The target is the KH-like domain of the GTPase Der from Chromobacterium violaceum.

Target sequence: SKLATPKLTRVLQVALERQQPPRSGLIRPKMRYAHQGGQNPPVIVVHGNALDSIPASYTRYLEHTFRKVFKLQGTPLRVQYKSSE

Starting binder sequence: SEEARRFEDRIMQIAFRIAQRRIREIERRFAREGGATEEDEDREIDREVDRIINAAQRIVDAAQ

The two are predicted to dock like this:
């Protein structure tokens, strides 16, 4: 039930390499690391810059990726963002 | 145990603060240097974040 920060961050990095989040004009979203922020259901918090306008479709891509890697299919896993400037 | 979990949380919080500081330092350096690509900056940041987070995890593991 505990999702380790190093693995979460590596999975995030691989997910970004496969498909970057879309840009919004001059705004370049950057996702830097991830950690677990809650349990039952799991909440994964992604930290980075300019994360206020990430489209829901990209968030679903990340949620699907995390569910697949951690074998949590059927679990209402959520991704949230913590943006620094 | 609850004590072990609190220790792990404390160590990771420190790691996140260190990572955030390193990210800002790298971003400032790349902004000054010019000529470097966004891809180069991201690669360096990713390496540093991995290094910091894994070092923190090793501390946590050693205390278990």
């Amino acid at each position: 039930s505990k999702l380790a920060t190093p693995k979460l961050t590596r999975v995030l990095q691989v997910a970004l390499e496969r498909q970057q989040p879309p840009r919004s004009g001059l705004i370049r979203p950057k996702m830097r690391y991830a950690h677990q922020g809650g349990q039952n259901p799991p909440v994964i918090v992604v930290h980075g810059n300019a994360l206020d306008s990430i489209p829901a479709s990209y968030t679903r891509y990340l949620e699907h990726t995390f569910r697949k890697v951690f074998k949590l299919q059927g679990t209402p896993l959520r991704v949230q963002y913590k943006s620094s400037e | 145990s609850e004590e072990a979990r609190r220790f792990e949380d404390r160590i990771m919080q420190i790691a996140f603060r260190i990572a955030q500081r390193r990210i800002r330092e790298i971003e400032r350096r790349f902004a000054r240097e010019g000529g470097a690509t966004e891809e180069d900056e991201d690669r360096e940041i990713d390496r540093e974040v991995d290094r910091i987070i894994n070092a923190a995890q090793r501390i946590v593991d050693a205390a278990q």

All structures and outcomes described here were computed, and none was measured in an experiment.

The first design combined F16→Y, Q20→I and E27→R in the binder's first helix with A36→G in its loop, and it was far less likely to bind, by the model. In the starting design, F16 lay against the target's T5, Y33 and H35, and Q20 hydrogen-bonded to Y33. E27 formed a salt bridge with the target's R32 and a hydrogen bond with its N49, while A36 had no lasting partner. The variant could not be placed reliably. An arginine facing R32 may have been repelled, but no single change could be blamed.

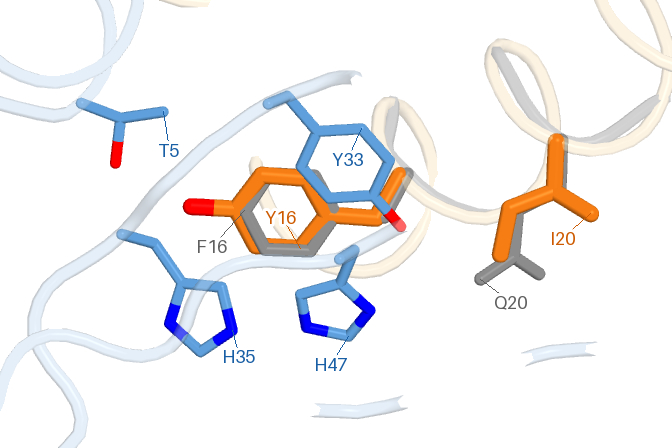
F16→Y and Q20→I, overlaid on the earlier pose near target T5, Y33, H35 and H47, with old side chains in gray, new ones in orange and target residues in blue. Here and below, any dashes link polar atoms that lie close in one sampled model; the text goes by what most predictions agree on, which may be fewer bonds.

Again from the starting design, D46→N in the second helix gave a predicted gain. Both aspartate and asparagine rested against the target's Q13, so the contacts did not explain the difference. The two are nearly the same size, and perhaps a neutral amide was easier to bury than a charge. This became the best design so far, and N46 was carried forward.

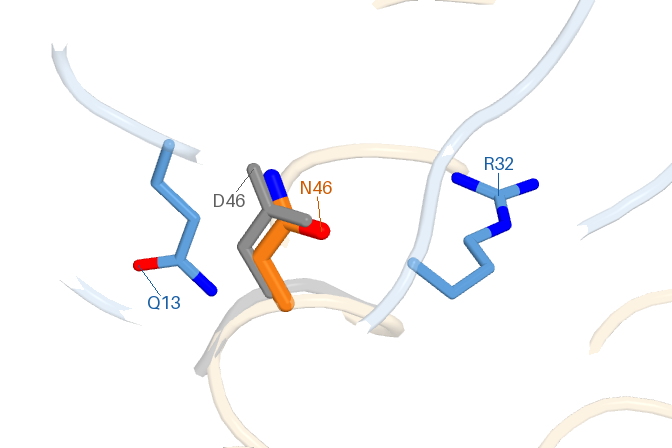
D46→N beside the target's Q13 and R32.

Q20→M, in the first helix, was predicted to be severely damaging. Glutamine had made a hydrogen bond to the target's Y33, and with methionine the model found no convincing complex. Methionine has a similar reach but lacks the amide, which suggested that the polar tip mattered.

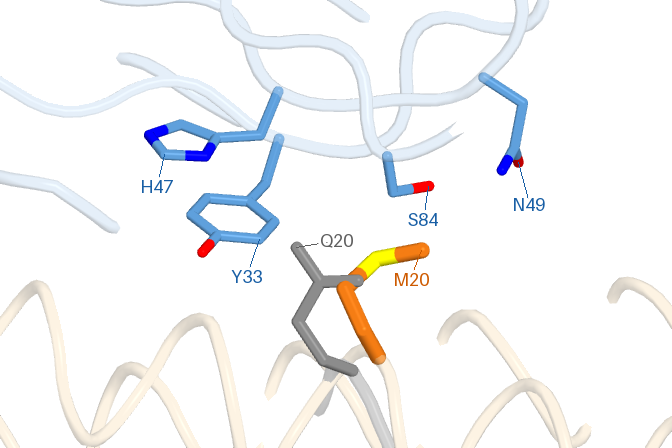
Q20→M with the target's Y33, H47, N49 and S84.

A design with D42→E in the second helix brought a large predicted loss. Aspartate had formed salt bridges with the target's K30 and R32, whereas the variant's position on the target was uncertain. Glutamate keeps the charge and adds a single methylene group, so these pairings probably depended on where the charge was held.

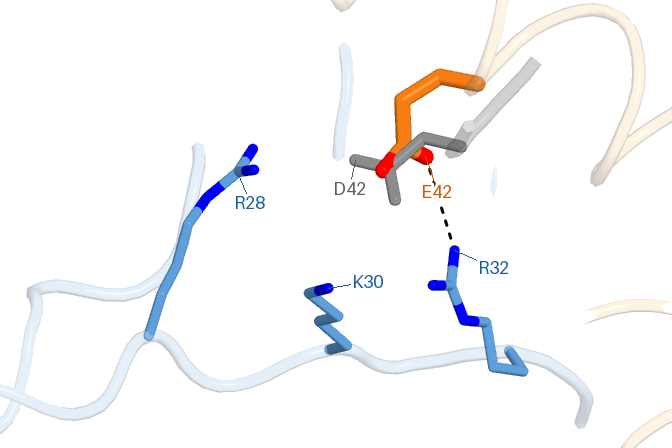
D42→E among the target's R28, K30 and R32.

The next design carried R24→Y in the first helix, E38→D in the loop, and D42→Q and Q57→I in the second helix. By the model, it was much less likely to bind. R24 had no regular contact, but E38 had paired with the target's R28 and K30, D42 with K30 and R32, and Q57 had leaned on the target's P6. No dependable arrangement emerged afterward. Shortening one acid and neutralizing another may have spoiled the match to this basic patch, though the changes were not separated.

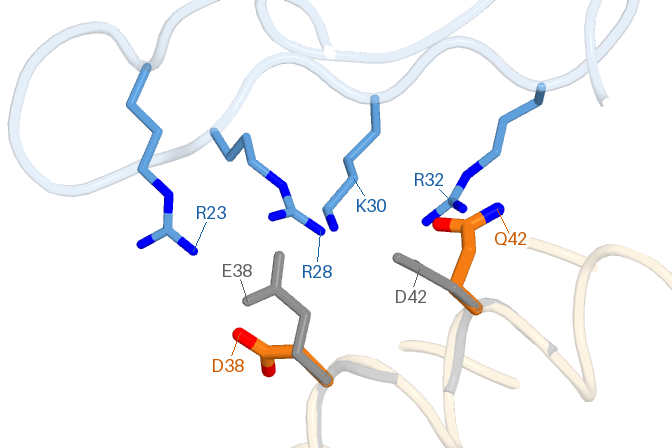
E38→D and D42→Q, overlaid on the earlier pose near the target's R23, R28, K30 and R32.

With I23→V in the first helix, the predicted loss was large. Isoleucine had pressed against the target's R32, and the valine design had no well-defined placement. Arginine offers a hydrocarbon stem as well as a charge, and valine, one carbon smaller than isoleucine, may have fallen short of it.

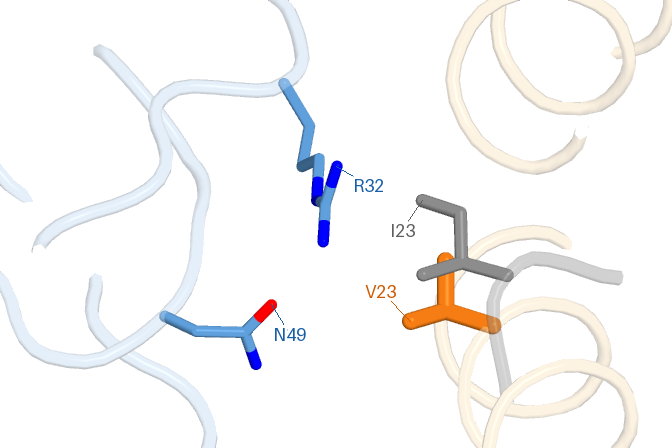
I23→V next to the target's R32 and N49.

Q20→H, in the same helix, made the binder far less likely to bind, by the model. Histidine kept the hydrogen bond to the target's Y33 and also lay against that residue, so the contacts did not account for the result. A hydrogen bond to Y33 was evidently not enough, and the rigid ring may have fitted less well than an amide.

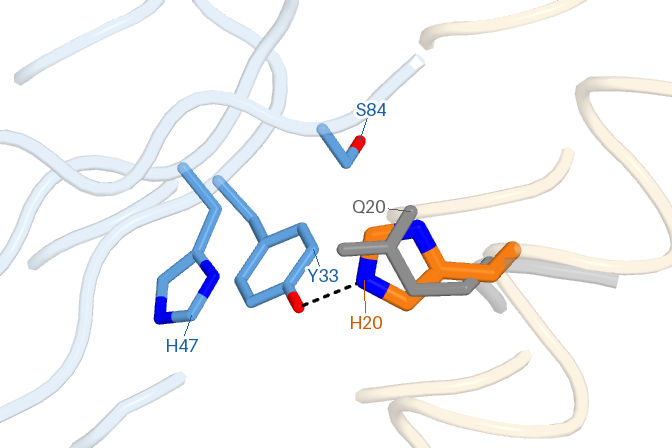
Q20→H with the target's Y33, H47 and S84.

In the second helix, I53→Y was predicted to be highly damaging. Isoleucine had nestled among the target's T5, P6, T9 and Y33, and with tyrosine the model could not settle on a complex. A long aromatic side chain with a polar tip was plausibly too much for that space.

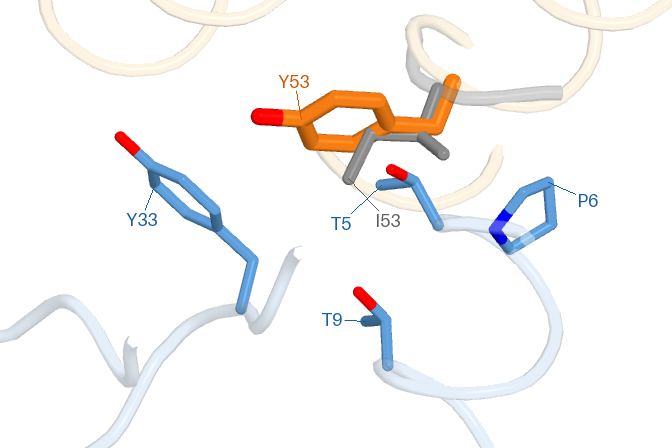
I53→Y, overlaid on the earlier pose among the target's T5, P6, T9 and Y33.

Another design joined F16→V in the first helix and E38→W in the loop to I45→Y and N54→E in the second helix, for a large predicted loss. F16 had covered the target's T5, Y33 and H35, and E38 had made salt bridges to its R28 and K30. I45 had rested on the target's R32, while N54 only grazed P6. The new contacts could not be determined. Reduced packing at 16, a missing charge at 38 and crowding at 45 were all possible causes.

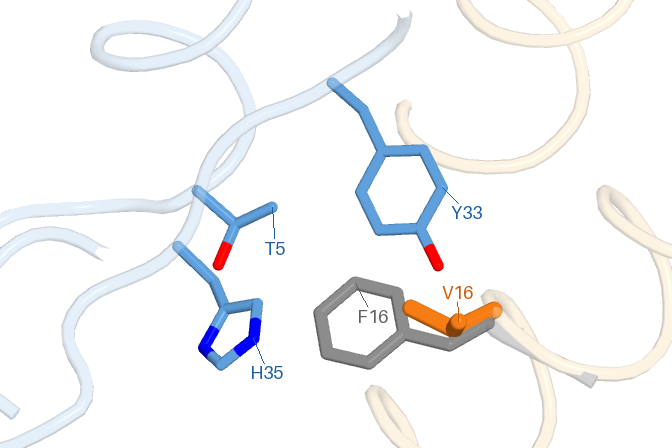
F16→V, overlaid on the earlier pose near the target's T5, Y33 and H35.

On its own, F16→S in the first helix was predicted to be very damaging. It removed the ring that had spanned the target's T5, Y33 and H35, and left no trustworthy model of the complex. Small, polar serine could hardly cover the same surface, which pointed to the phenylalanine as an anchor.

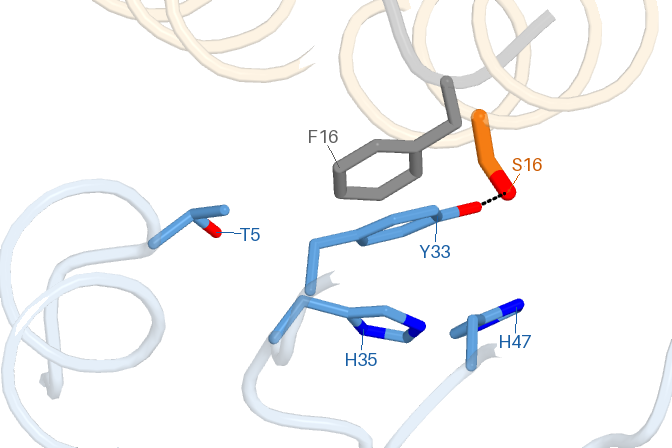
F16→S facing the target's T5, Y33, H35 and H47.

N46→L, in the second helix, produced a steep predicted loss. Asparagine had sat against the target's Q13, while the leucine design found no clear resting place. Leucine is uncharged too, so the earlier gain over aspartate seemed to reflect a preference for a side chain that was neutral yet still polar.

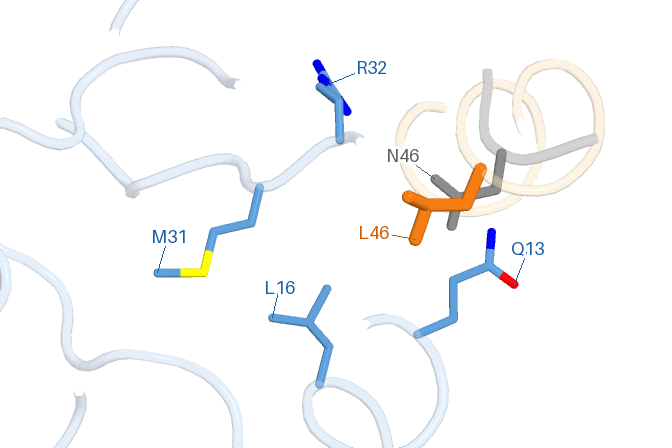
N46→L with the target's Q13, L16, M31 and R32.

One turn along that helix, D50→L was predicted to be advantageous. Aspartate had hydrogen-bonded to the target's Q13, and leucine instead lay against T9 and R10, where a threonine methyl group and an arginine stem could offer nonpolar surface. Elsewhere, the binder's E38 and D42 lost their contacts with the target's K30, including the salt bridges. The new packing apparently outweighed those losses, and the design with N46 and L50 became the best design so far.

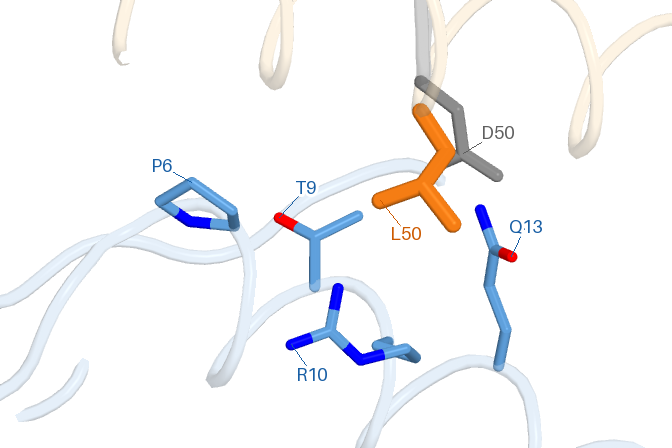
D50→L beside the target's P6, T9, R10 and Q13.

Onto that design went M12→F and Q20→N in the first helix, with N46→H and I53→L in the second. The result was more likely to bind, by the model. Where M12 had touched the target's T5, phenylalanine reached both T5 and P6. N20 kept the hydrogen bond to the target's Y33 and also rested against it. H46 retained the packing and backbone hydrogen bond that N46 had by then made with the target's Q13, and added a hydrogen bond to the backbone of the target's M31. L53 stayed on the target's T5, P6 and T9 but gave up Y33.

The broader ring at 12 and the added polar contact at 46 were plausible contributors, but none of these changes was tested alone. All four were carried forward in the best design so far.

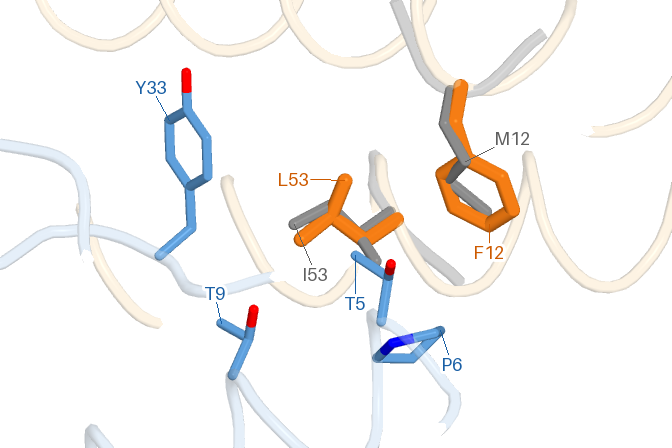
I53→L and M12→F around the target's T5, P6, T9 and Y33.

N20→I, in the first helix, led to a large predicted loss. Asparagine had both touched and hydrogen-bonded to the target's Y33, and with isoleucine the binder's placement became unreliable. Taken with methionine and histidine, this suggested that position 20 favored an amide, offering a hydrogen bond in a suitable shape.

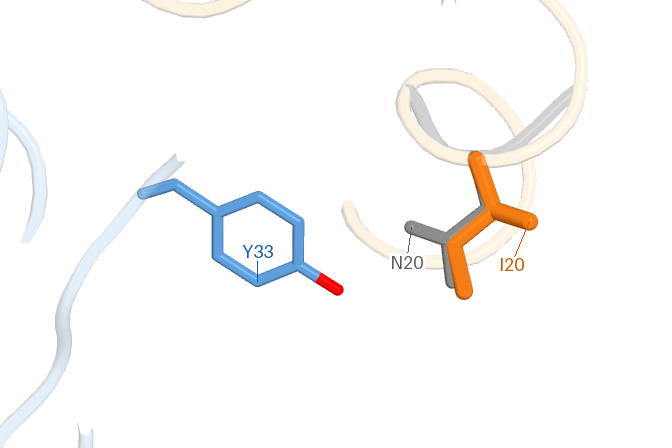
N20→I, overlaid on the earlier pose beside the target's Y33.

A design with R5→Y and F16→Q in the first helix and L50→Y and N54→Y in the second was much less likely to bind, by the model. The binder's R5 had no consistent partner, and N54 only brushed the target's P6. F16, however, had lain on the target's T5, Y33 and H35, and L50 by now contacted P6, T9, R10 and Q13. No credible complex was obtained. Losing the ring at 16 fitted the serine result, although the tyrosines may also have contributed.

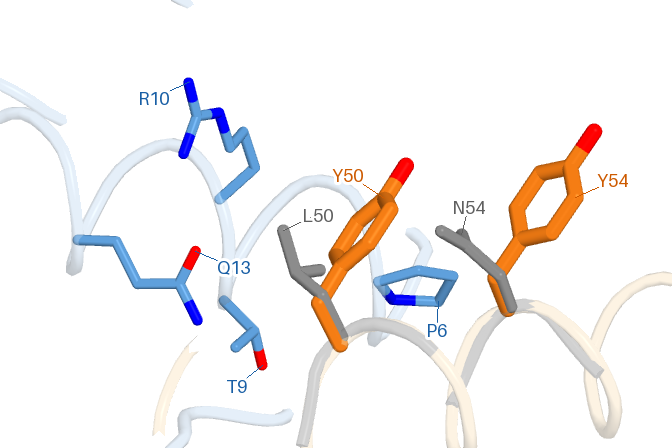
L50→Y and N54→Y near the target's P6, T9, R10 and Q13.

Together, N20→L and I23→N in the first helix, E38→K in the loop and L53→R in the second helix were predicted to be severely damaging. N20 had hydrogen-bonded to the target's Y33, and I23 had leaned on R32 and Y33. E38 had paired with the target's R23 and R28, and L53 had covered T5, P6 and T9. The model could not position the variant with any certainty. Each change plausibly opposed the local chemistry, by removing an amide, making a packing site polar or facing arginines with a positive charge, but their shares were unknown.

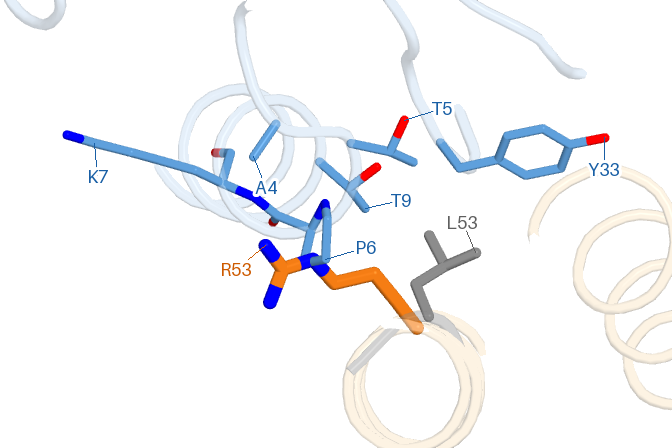
L53→R, overlaid on the earlier pose near the target's T5, P6, T9 and Y33.

N54→F, in the second helix, was predicted to be tolerated, leaving the outlook about the same. Asparagine had only skimmed the target's P6, whereas phenylalanine lay against it. The added contact brought no clear benefit, perhaps because it was at the rim of the interface, and N54 was kept.

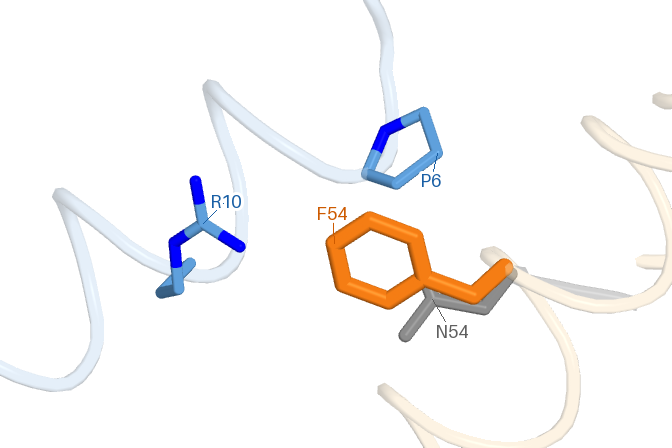
N54→F beside the target's P6 and R10.

The best design overall therefore differed from the start by M12→F, Q20→N, D46→H, D50→L and I53→L. By the model, it was far more likely to bind than the starting design, and its interface was predicted with confidence.

Its sequence: SEEARRFEDRIFQIAFRIANRRIREIERRFAREGGATEEDEDREIHREVLRILNAAQRIVDAAQ

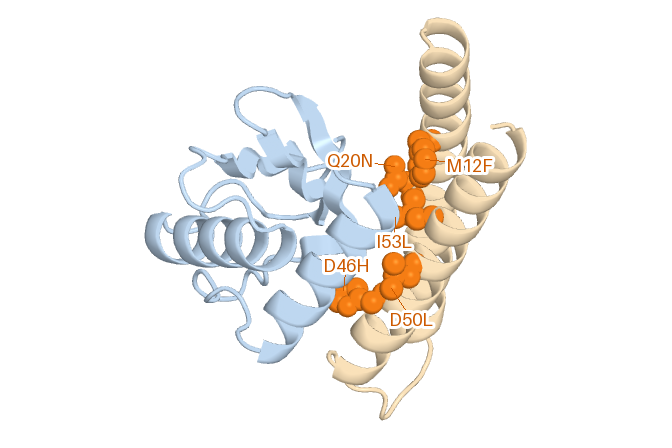
The whole final complex, with the target in pale blue, the binder in pale orange and the side chains that differ from the start as orange spheres.

For this target, the predictions favored well-fitted nonpolar side chains over the surface formed by T5, P6, T9 and Y33. On the binder, that meant phenylalanine at 16, leucine at 50, and leucine or isoleucine at 53, accompanied in the best design by F12, V49 and Q57. They favored polar groups at two binder positions: an amide at 20 for the target's Y33, and asparagine or histidine at 46 beside the target's Q13. Around the target's R23, R28 and R32, the favored binder kept the acids E27, E38 and D42, with I23 and I45 lying against R32.

The predictions argued against a small polar residue at binder position 16, tyrosine at 53, nonpolar replacements at 20 or 46, and histidine at 20. Removing or reversing the charges facing the arginines also looked unfavorable, though that was seen only in combinations. Even the conservative changes I23→V and D42→E brought large predicted losses, so side-chain length appeared to matter along with chemical class.